# Shaping a minibinder against ribosomal protein L16

The binder covers a mixed surface on ribosomal protein L16 from Chlamydomonadales. On one side lies an arginine-rich helix with an exposed glutamate, beside it runs a short strand, and beyond that, loops present small nonpolar side chains and aromatic rings. The binder itself is a helical protein of 85 residues.

Target sequence: MGINNIIMPNTTQLKYGLYGIRALGGRRVAANTIEAVRRTLRRKIKKTARLWVRIAATVPVTRKPLGIRMGKGKGAIDFYATPVRPGQIIFEMDRVPRKVAMQALQAAQYKFPIKLGFVEWS

Starting binder: PPKTLEEAREFLLKILRQMLPRIEPTPNNQYTAVVFAMFGYQIYQEALGLSNEELIEKFRKKIKEHDYEEDDPIVQLFIEVVREN

Co-folded model of the target and the binder:
Amino acid sequence: MGINNIIMPNTTQLKYGLYGIRALGGRRVAANTIEAVRRTLRRKIKKTARLWVRIAATVPVTRKPLGIRMGKGKGAIDFYATPVRPGQIIFEMDRVPRKVAMQALQAAQYKFPIKLGFVEWS
Amino acid sequence: PPKTLEEAREFLLKILRQMLPRIEPTPNNQYTAVVFAMFGYQIYQEALGLSNEELIEKFRKKIKEHDYEEDDPIVQLFIEVVREN
């Protein structure tokens, strides 16, 4: 696999943008949830803004959805989940006013299962 | 063409495994590749037995719903790798 588990460095500091959204708690978060939040952020901050997802997904080759029964109708079945740690930056934004970035955080919070914090480059 | 959801999952994991060494290894790009494999799985949940071109056609619609651009290099890579398999 080419994906490294980003355990140690630099997941708590901005790397790409002026603003970021960090997790204030830890848990596994489904890929569907992260994508739903990304769409919310994307729509809030317009096409001219830059948006980065800082969560490196763990490759799911070794994980199977063992509780899923055959014959279930269409639904949101998690394909992946990724571990999130306290202090970890999940998203970064650039080319967006600070006020809009703060509003984007509030919109993201409604969909995310962990308390989120705002990060500014300094 | 995958005839079961287990076959679909294995096919899409194969696609993802072939994509990952061909993208710039940033968390954003790796996340995007995973999401595209997930889109493929969701497409197969709606309809099994799709040819690769049928999967690609439905994938193009799915990425528009999620605000991805057709000219995104990772979109093009997903399509390319699907066609290779």

Every structure and binding outcome here comes from computation rather than experiment. Each variant is compared with its parent, the best design so far, and its substitutions carry forward only if predicted binding improves.

## The binder's second helix and its neighbours

Bearing the glutamine 30 to serine substitution, the binder is predicted to bind less strongly. In the parent, Gln30 sits in the second helix and only grazes the target's Ala56. The serine variant cannot be placed reliably on the target, a loss that so light a contact does not explain.

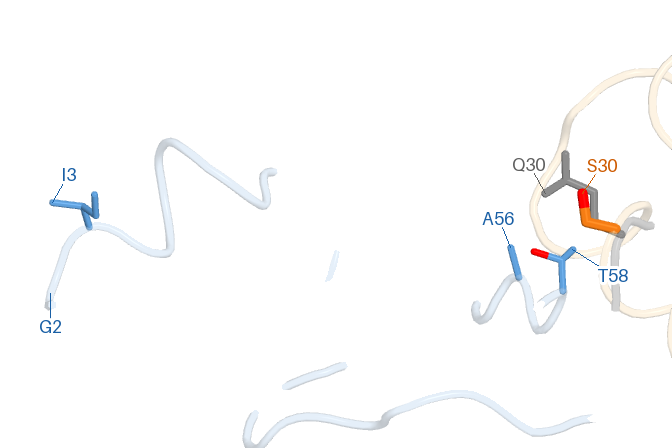
Glutamine 30 to serine, with the old side chain in gray, the new one in orange, and target residues Gly2, Ile3, Ala56 and Thr58 in blue. Dashes in these pictures mark polar contacts in a single prediction; the description keeps to bonds found in a majority of the models.

For leucine 20 to valine together with asparagine 28 to phenylalanine, the computed change in binding is a decrease. Binder Leu20, in the first helix, merely brushes target Val59, whereas Asn28, in the second, hydrogen-bonds to the backbone of target Val53 through both its backbone and its side chain. The variant has no dependable binding arrangement. Phenylalanine cannot make that side-chain bond, although either substitution could be responsible.

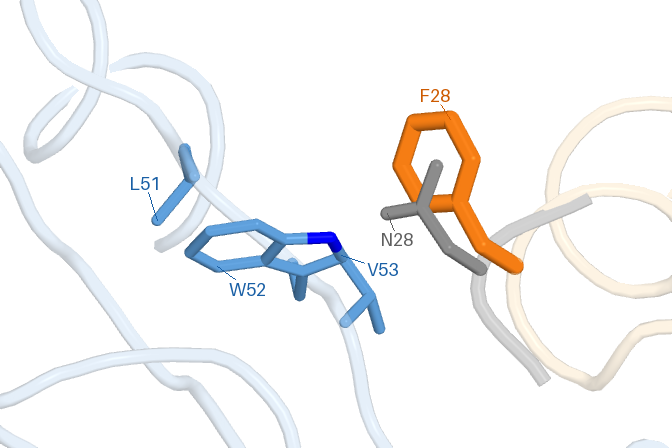
Asparagine 28 to phenylalanine, beside target Leu51, Trp52 and Val53.

Next is asparagine 28 to leucine alone; relative to the parent, predicted binding deteriorates. The placement is again uncertain, but position 28 is now isolated. Leucine is close to asparagine in size and lacks its polar amide, which suggests that the target strand at Val53 needs a hydrogen-bonding partner.

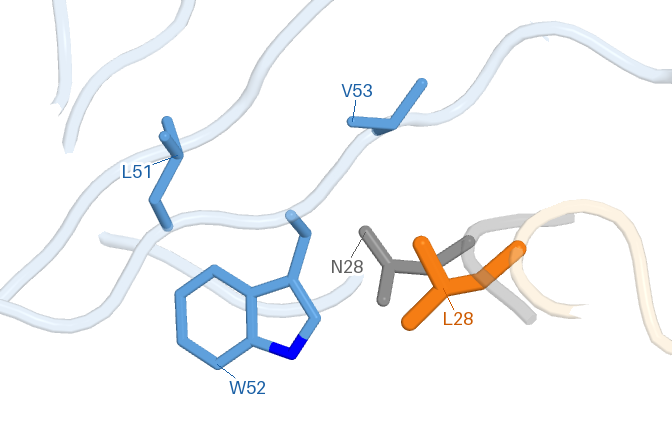
Asparagine 28 to leucine, with the target strand from Leu51 to Val53.

## Along the target's charged helix

With methionine 38 to glutamate and tyrosine 68 to phenylalanine, the binder is expected to bind far less strongly. The parent's Met38, in the second helix, rests against target Ala31 and Asn32, while its loop residue Tyr68 touches and hydrogen-bonds to target Glu35 and Arg38. No trustworthy complex emerges for the variant. Placing a negative charge near target Glu35 and removing the tyrosine hydroxyl are both plausible costs, and they cannot be separated here.

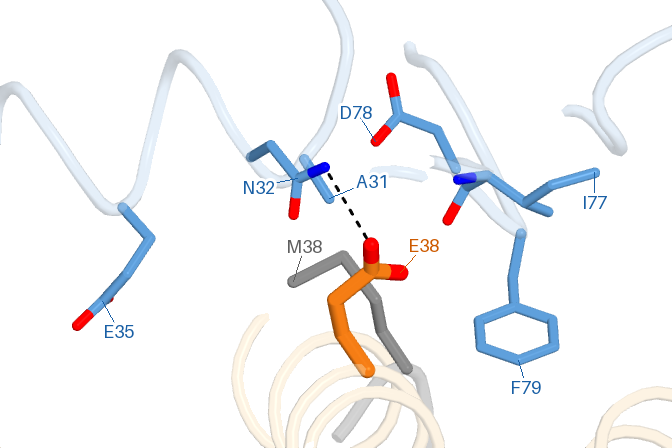
Methionine 38 to glutamate, among target residues including Ala31, Asn32, Glu35 and Phe79.

For asparagine 28 to aspartate with aspartate 67 to glutamine, there is essentially no predicted change in binding, so the parent stays. Binder Asp28 retains a hydrogen bond to the backbone of target Val53, though the backbone-to-backbone bond disappears. In the binder's loop, Gln67 gives up a salt bridge with target Arg43 and leans on Arg42 instead. A small polar residue appears acceptable at 28, and the salt bridge seems dispensable, unless the two effects cancel.

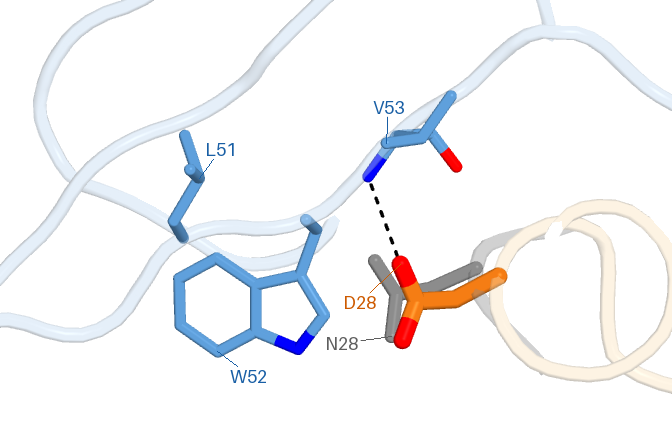
Asparagine 28 to aspartate, next to target Leu51, Trp52 and Val53.

## The binder's first helix

Now take arginine 9 to lysine; modelled binding stays about level with the parent, which is retained. Binder Arg9 lies against target Phe79 and hydrogen-bonds to the backbone of Arg63. Lysine keeps the positive charge but makes no lasting contact, so those interactions probably contribute little.

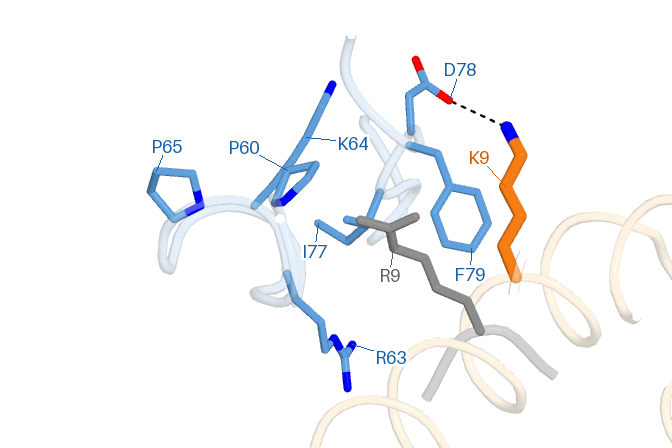
Arginine 9 to lysine, near target residues including Pro60, Arg63 and Phe79.

Carrying glutamate 6 to lysine, the binder is predicted to bind more strongly, and this variant becomes the parent. Neither side chain touches the target steadily. Elsewhere, binder Pro27 gains contact with target Tyr16, and binder Asn28 gains a hydrogen bond to the backbone of target Leu51. The charge reversal may act indirectly, since no local contact explains the gain.

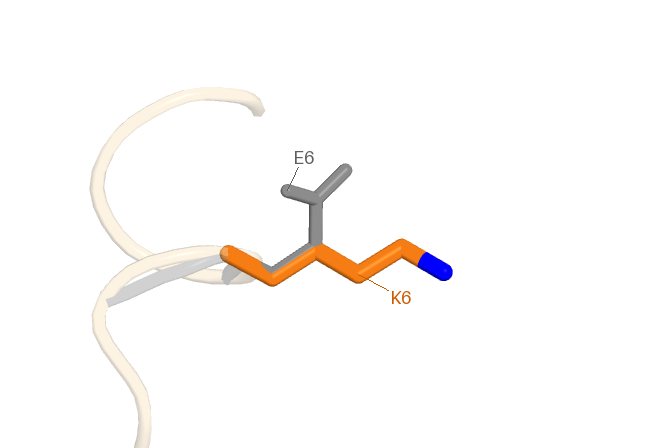
Glutamate 6 to lysine, with the old binder laid onto the new pose and no target residue close enough to draw.

## The middle of the interface

For tyrosine 31 to arginine, the computed effect on binding is a large decrease. The parent's Tyr31, in the second helix, nestles among target Ile34, Arg38, Val53 and Ala56 and hydrogen-bonds to both the side chain and backbone of Glu35. The arginine variant finds no convincing position. A flexible, charged chain presumably makes a poor replacement for a ring in a largely nonpolar hollow bordered by another arginine.

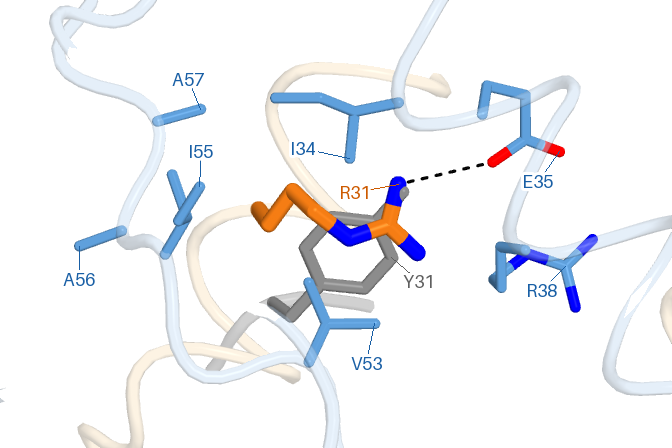
Tyrosine 31 to arginine, amid target residues including Ile34, Glu35, Arg38 and Val53.

Consider valine 35 to tyrosine; against the parent, predicted binding deteriorates sharply. Binder Val35, a helical turn further along, sits against target Glu35. With tyrosine, the complex is no longer modelled with confidence, possibly because there is too little room for the ring.

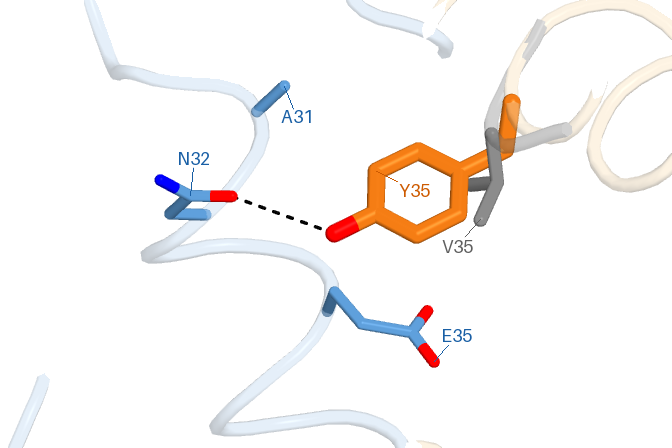
Valine 35 to tyrosine, facing target Ala31, Asn32 and Glu35.

With glutamine 30 to tyrosine, the binder is expected to bind less strongly. In the current parent, Gln30 touches target Ile7 and hydrogen-bonds to the backbone of Met8, whereas tyrosine contacts only Ile6. Nearby contacts also rearrange, with binder Pro27 moving from target Tyr16 to Arg54. The lost hydrogen bond may matter, but serine also fared worse in a parent that lacked it, so the preference for glutamine remains partly unexplained.

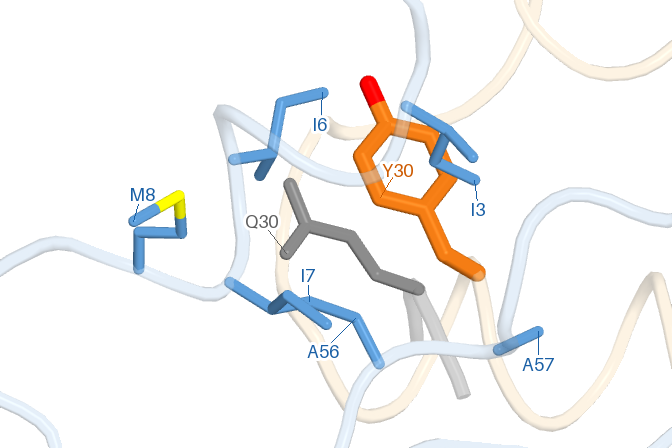
Glutamine 30 to tyrosine, with target residues including Ile6, Ile7, Met8 and Ala56.

For tyrosine 31 to phenylalanine, the predicted change in binding is an increase, making this the new parent. Binder Phe31 gives up the hydrogen bonds to target Glu35 and fits against Ala31, Ile34, Glu35 and Val53. The binder shifts: its Pro27 trades target Tyr16 for Arg54, its Asn28 leaves Leu51 and Trp52 to regain the backbone pairing with Val53, and its Val34 meets Ala57. A similar rearrangement accompanies the unfavorable tyrosine at 30, so the benefit more likely comes from how the ring sits without its hydroxyl.

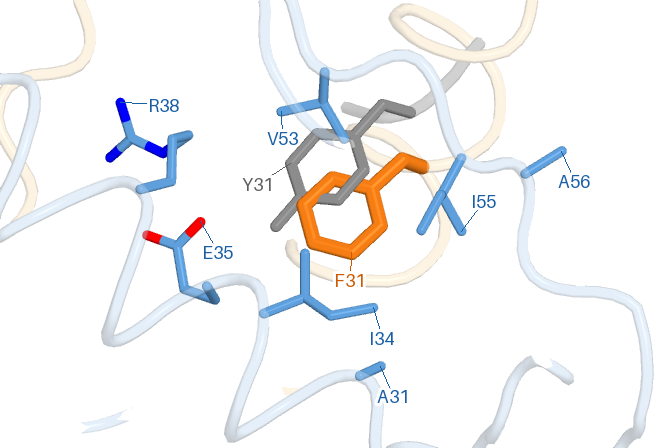
Tyrosine 31 to phenylalanine, among target residues including Ala31, Ile34, Glu35 and Val53.

## Between the target's aromatic loop and its helix

Next comes leucine 13 to glutamate; relative to the parent, modelled binding improves, and the substitution is kept. Binder Leu13, in the first helix, contacts target Thr62 and Phe79, while glutamate only skims Tyr80, and binder Val34 loses its contact with target Ala57. These contacts do not account for the gain. A negative charge may simply suit such a basic target, though the result at position 6 shows this is no general rule.

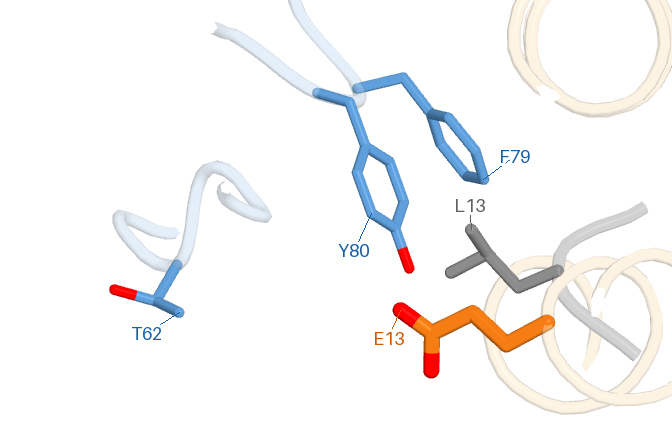
Leucine 13 to glutamate, beside target Thr62, Phe79 and Tyr80.

Bearing valine 35 to tyrosine on this newer parent, the binder is predicted to bind far less strongly. Where valine meets only target Glu35, tyrosine also reaches Ala31 and hydrogen-bonds to Asn32. However, binder Leu16, Met38 and Phe39 lose contact with target Tyr80, Asn32 and Glu35, respectively. The bulky ring seems to prop the surfaces apart, gaining contacts at its neighbours' expense.

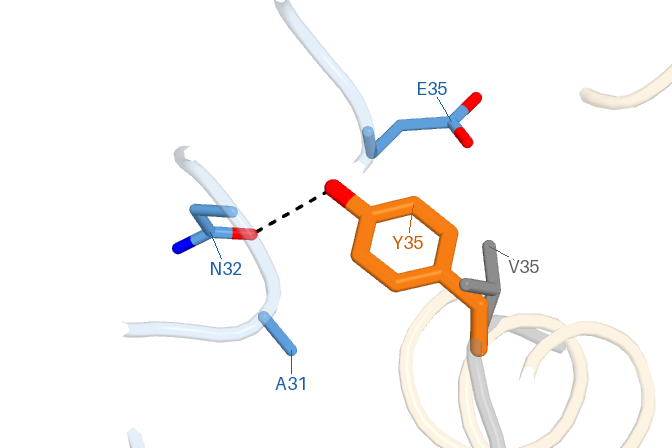
Valine 35 to tyrosine, alongside target Ala31, Asn32 and Glu35.

For phenylalanine 31 to lysine, the computed change in binding is a steep fall. Lysine touches target Val53 and Ala56 but loses the ring's packing against the target helix and brings its positive charge close to Arg38. Binder Phe39 also parts from target Glu35. As with arginine, poorer packing and charge repulsion are the likely causes.

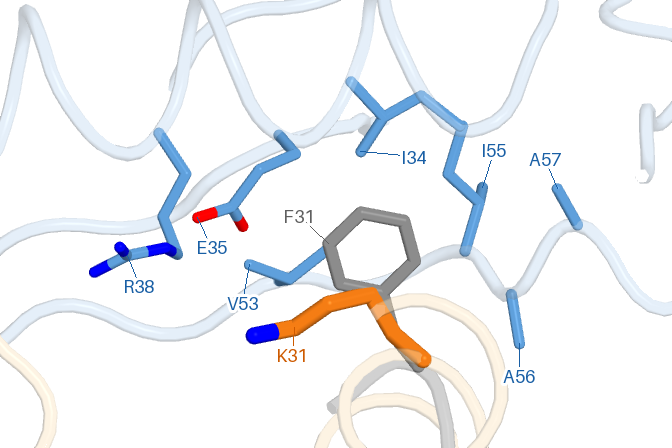
Phenylalanine 31 to lysine, near target residues including Arg38, Val53 and Ala56.

Now pair valine 35 to alanine with tyrosine 41 to tryptophan; predicted binding improves on the parent, and both carry forward. Binder Ala35 has only a light touch on target Glu35. Further along the second helix, Trp41 keeps tyrosine's contact with target Phe79 and adds both packing against Ile77 and a hydrogen bond to its backbone. Binder Gln45 bonds to that backbone too, while binder Leu12 and Val34 reach target Phe79 and Ala57, respectively. Less bulk at 35 and a broader ring at 41 may allow a closer fit, but neither can be credited alone.

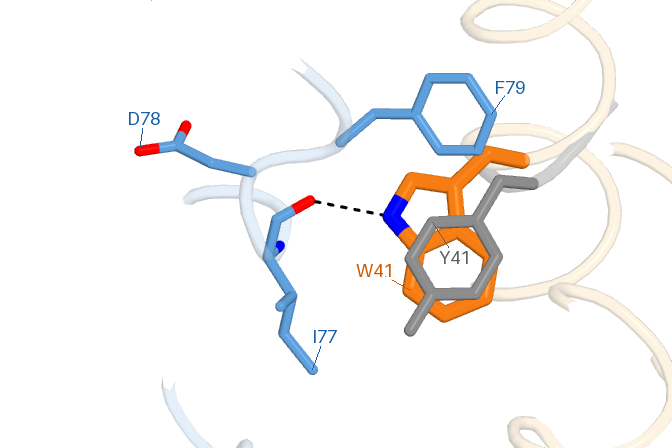
Tyrosine 41 to tryptophan, against target Ile77, Asp78 and Phe79.

## The binder's third helix

With glutamate 65 to serine, the binder is expected to bind about as strongly as before, and the parent stands. Both residues hydrogen-bond to target Arg39 and Arg43 through the binder's backbone, which probably explains why the side chain matters little.

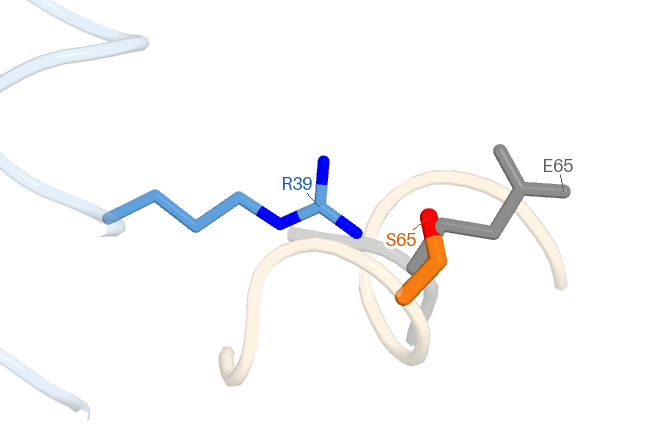
Glutamate 65 to serine, beside target Arg39.

## The interface as a whole

The best design combines glutamate 6 to lysine, leucine 13 to glutamate, tyrosine 31 to phenylalanine, valine 35 to alanine and tyrosine 41 to tryptophan. It is predicted to bind far better than the starting binder, and its interface is modelled with confidence.

Final binder: PPKTLKEAREFLEKILRQMLPRIEPTPNNQFTAVAFAMFGWQIYQEALGLSNEELIEKFRKKIKEHDYEEDDPIVQLFIEVVREN

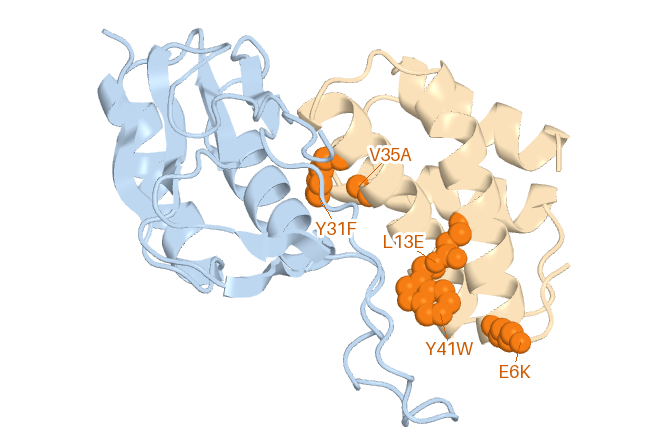
The whole final complex, with the target in pale blue, the binder in pale orange and the side chains that differ from the start as orange spheres.

The predictions favor an interface built around the binder's second helix. Position 31 does best with a nonpolar aromatic ring between target Ile34 and Val53, and position 28 with a small polar side chain that can bond to the strand's backbone. A small residue at 35, paired with tryptophan at 41, suits the target helix and the loop bearing Ile77 and Phe79. Lysine at 6, glutamate at 13 and glutamine at 30 are also favored, for less clear reasons, while positions 9, 65 and 67 appear to tolerate the replacements tried.

The same predictions argue against positive charge at binder position 31, a bulky ring at 35, a hydrophobic side chain at 28, and the combination of an acid at 38 with loss of the hydroxyl at 68.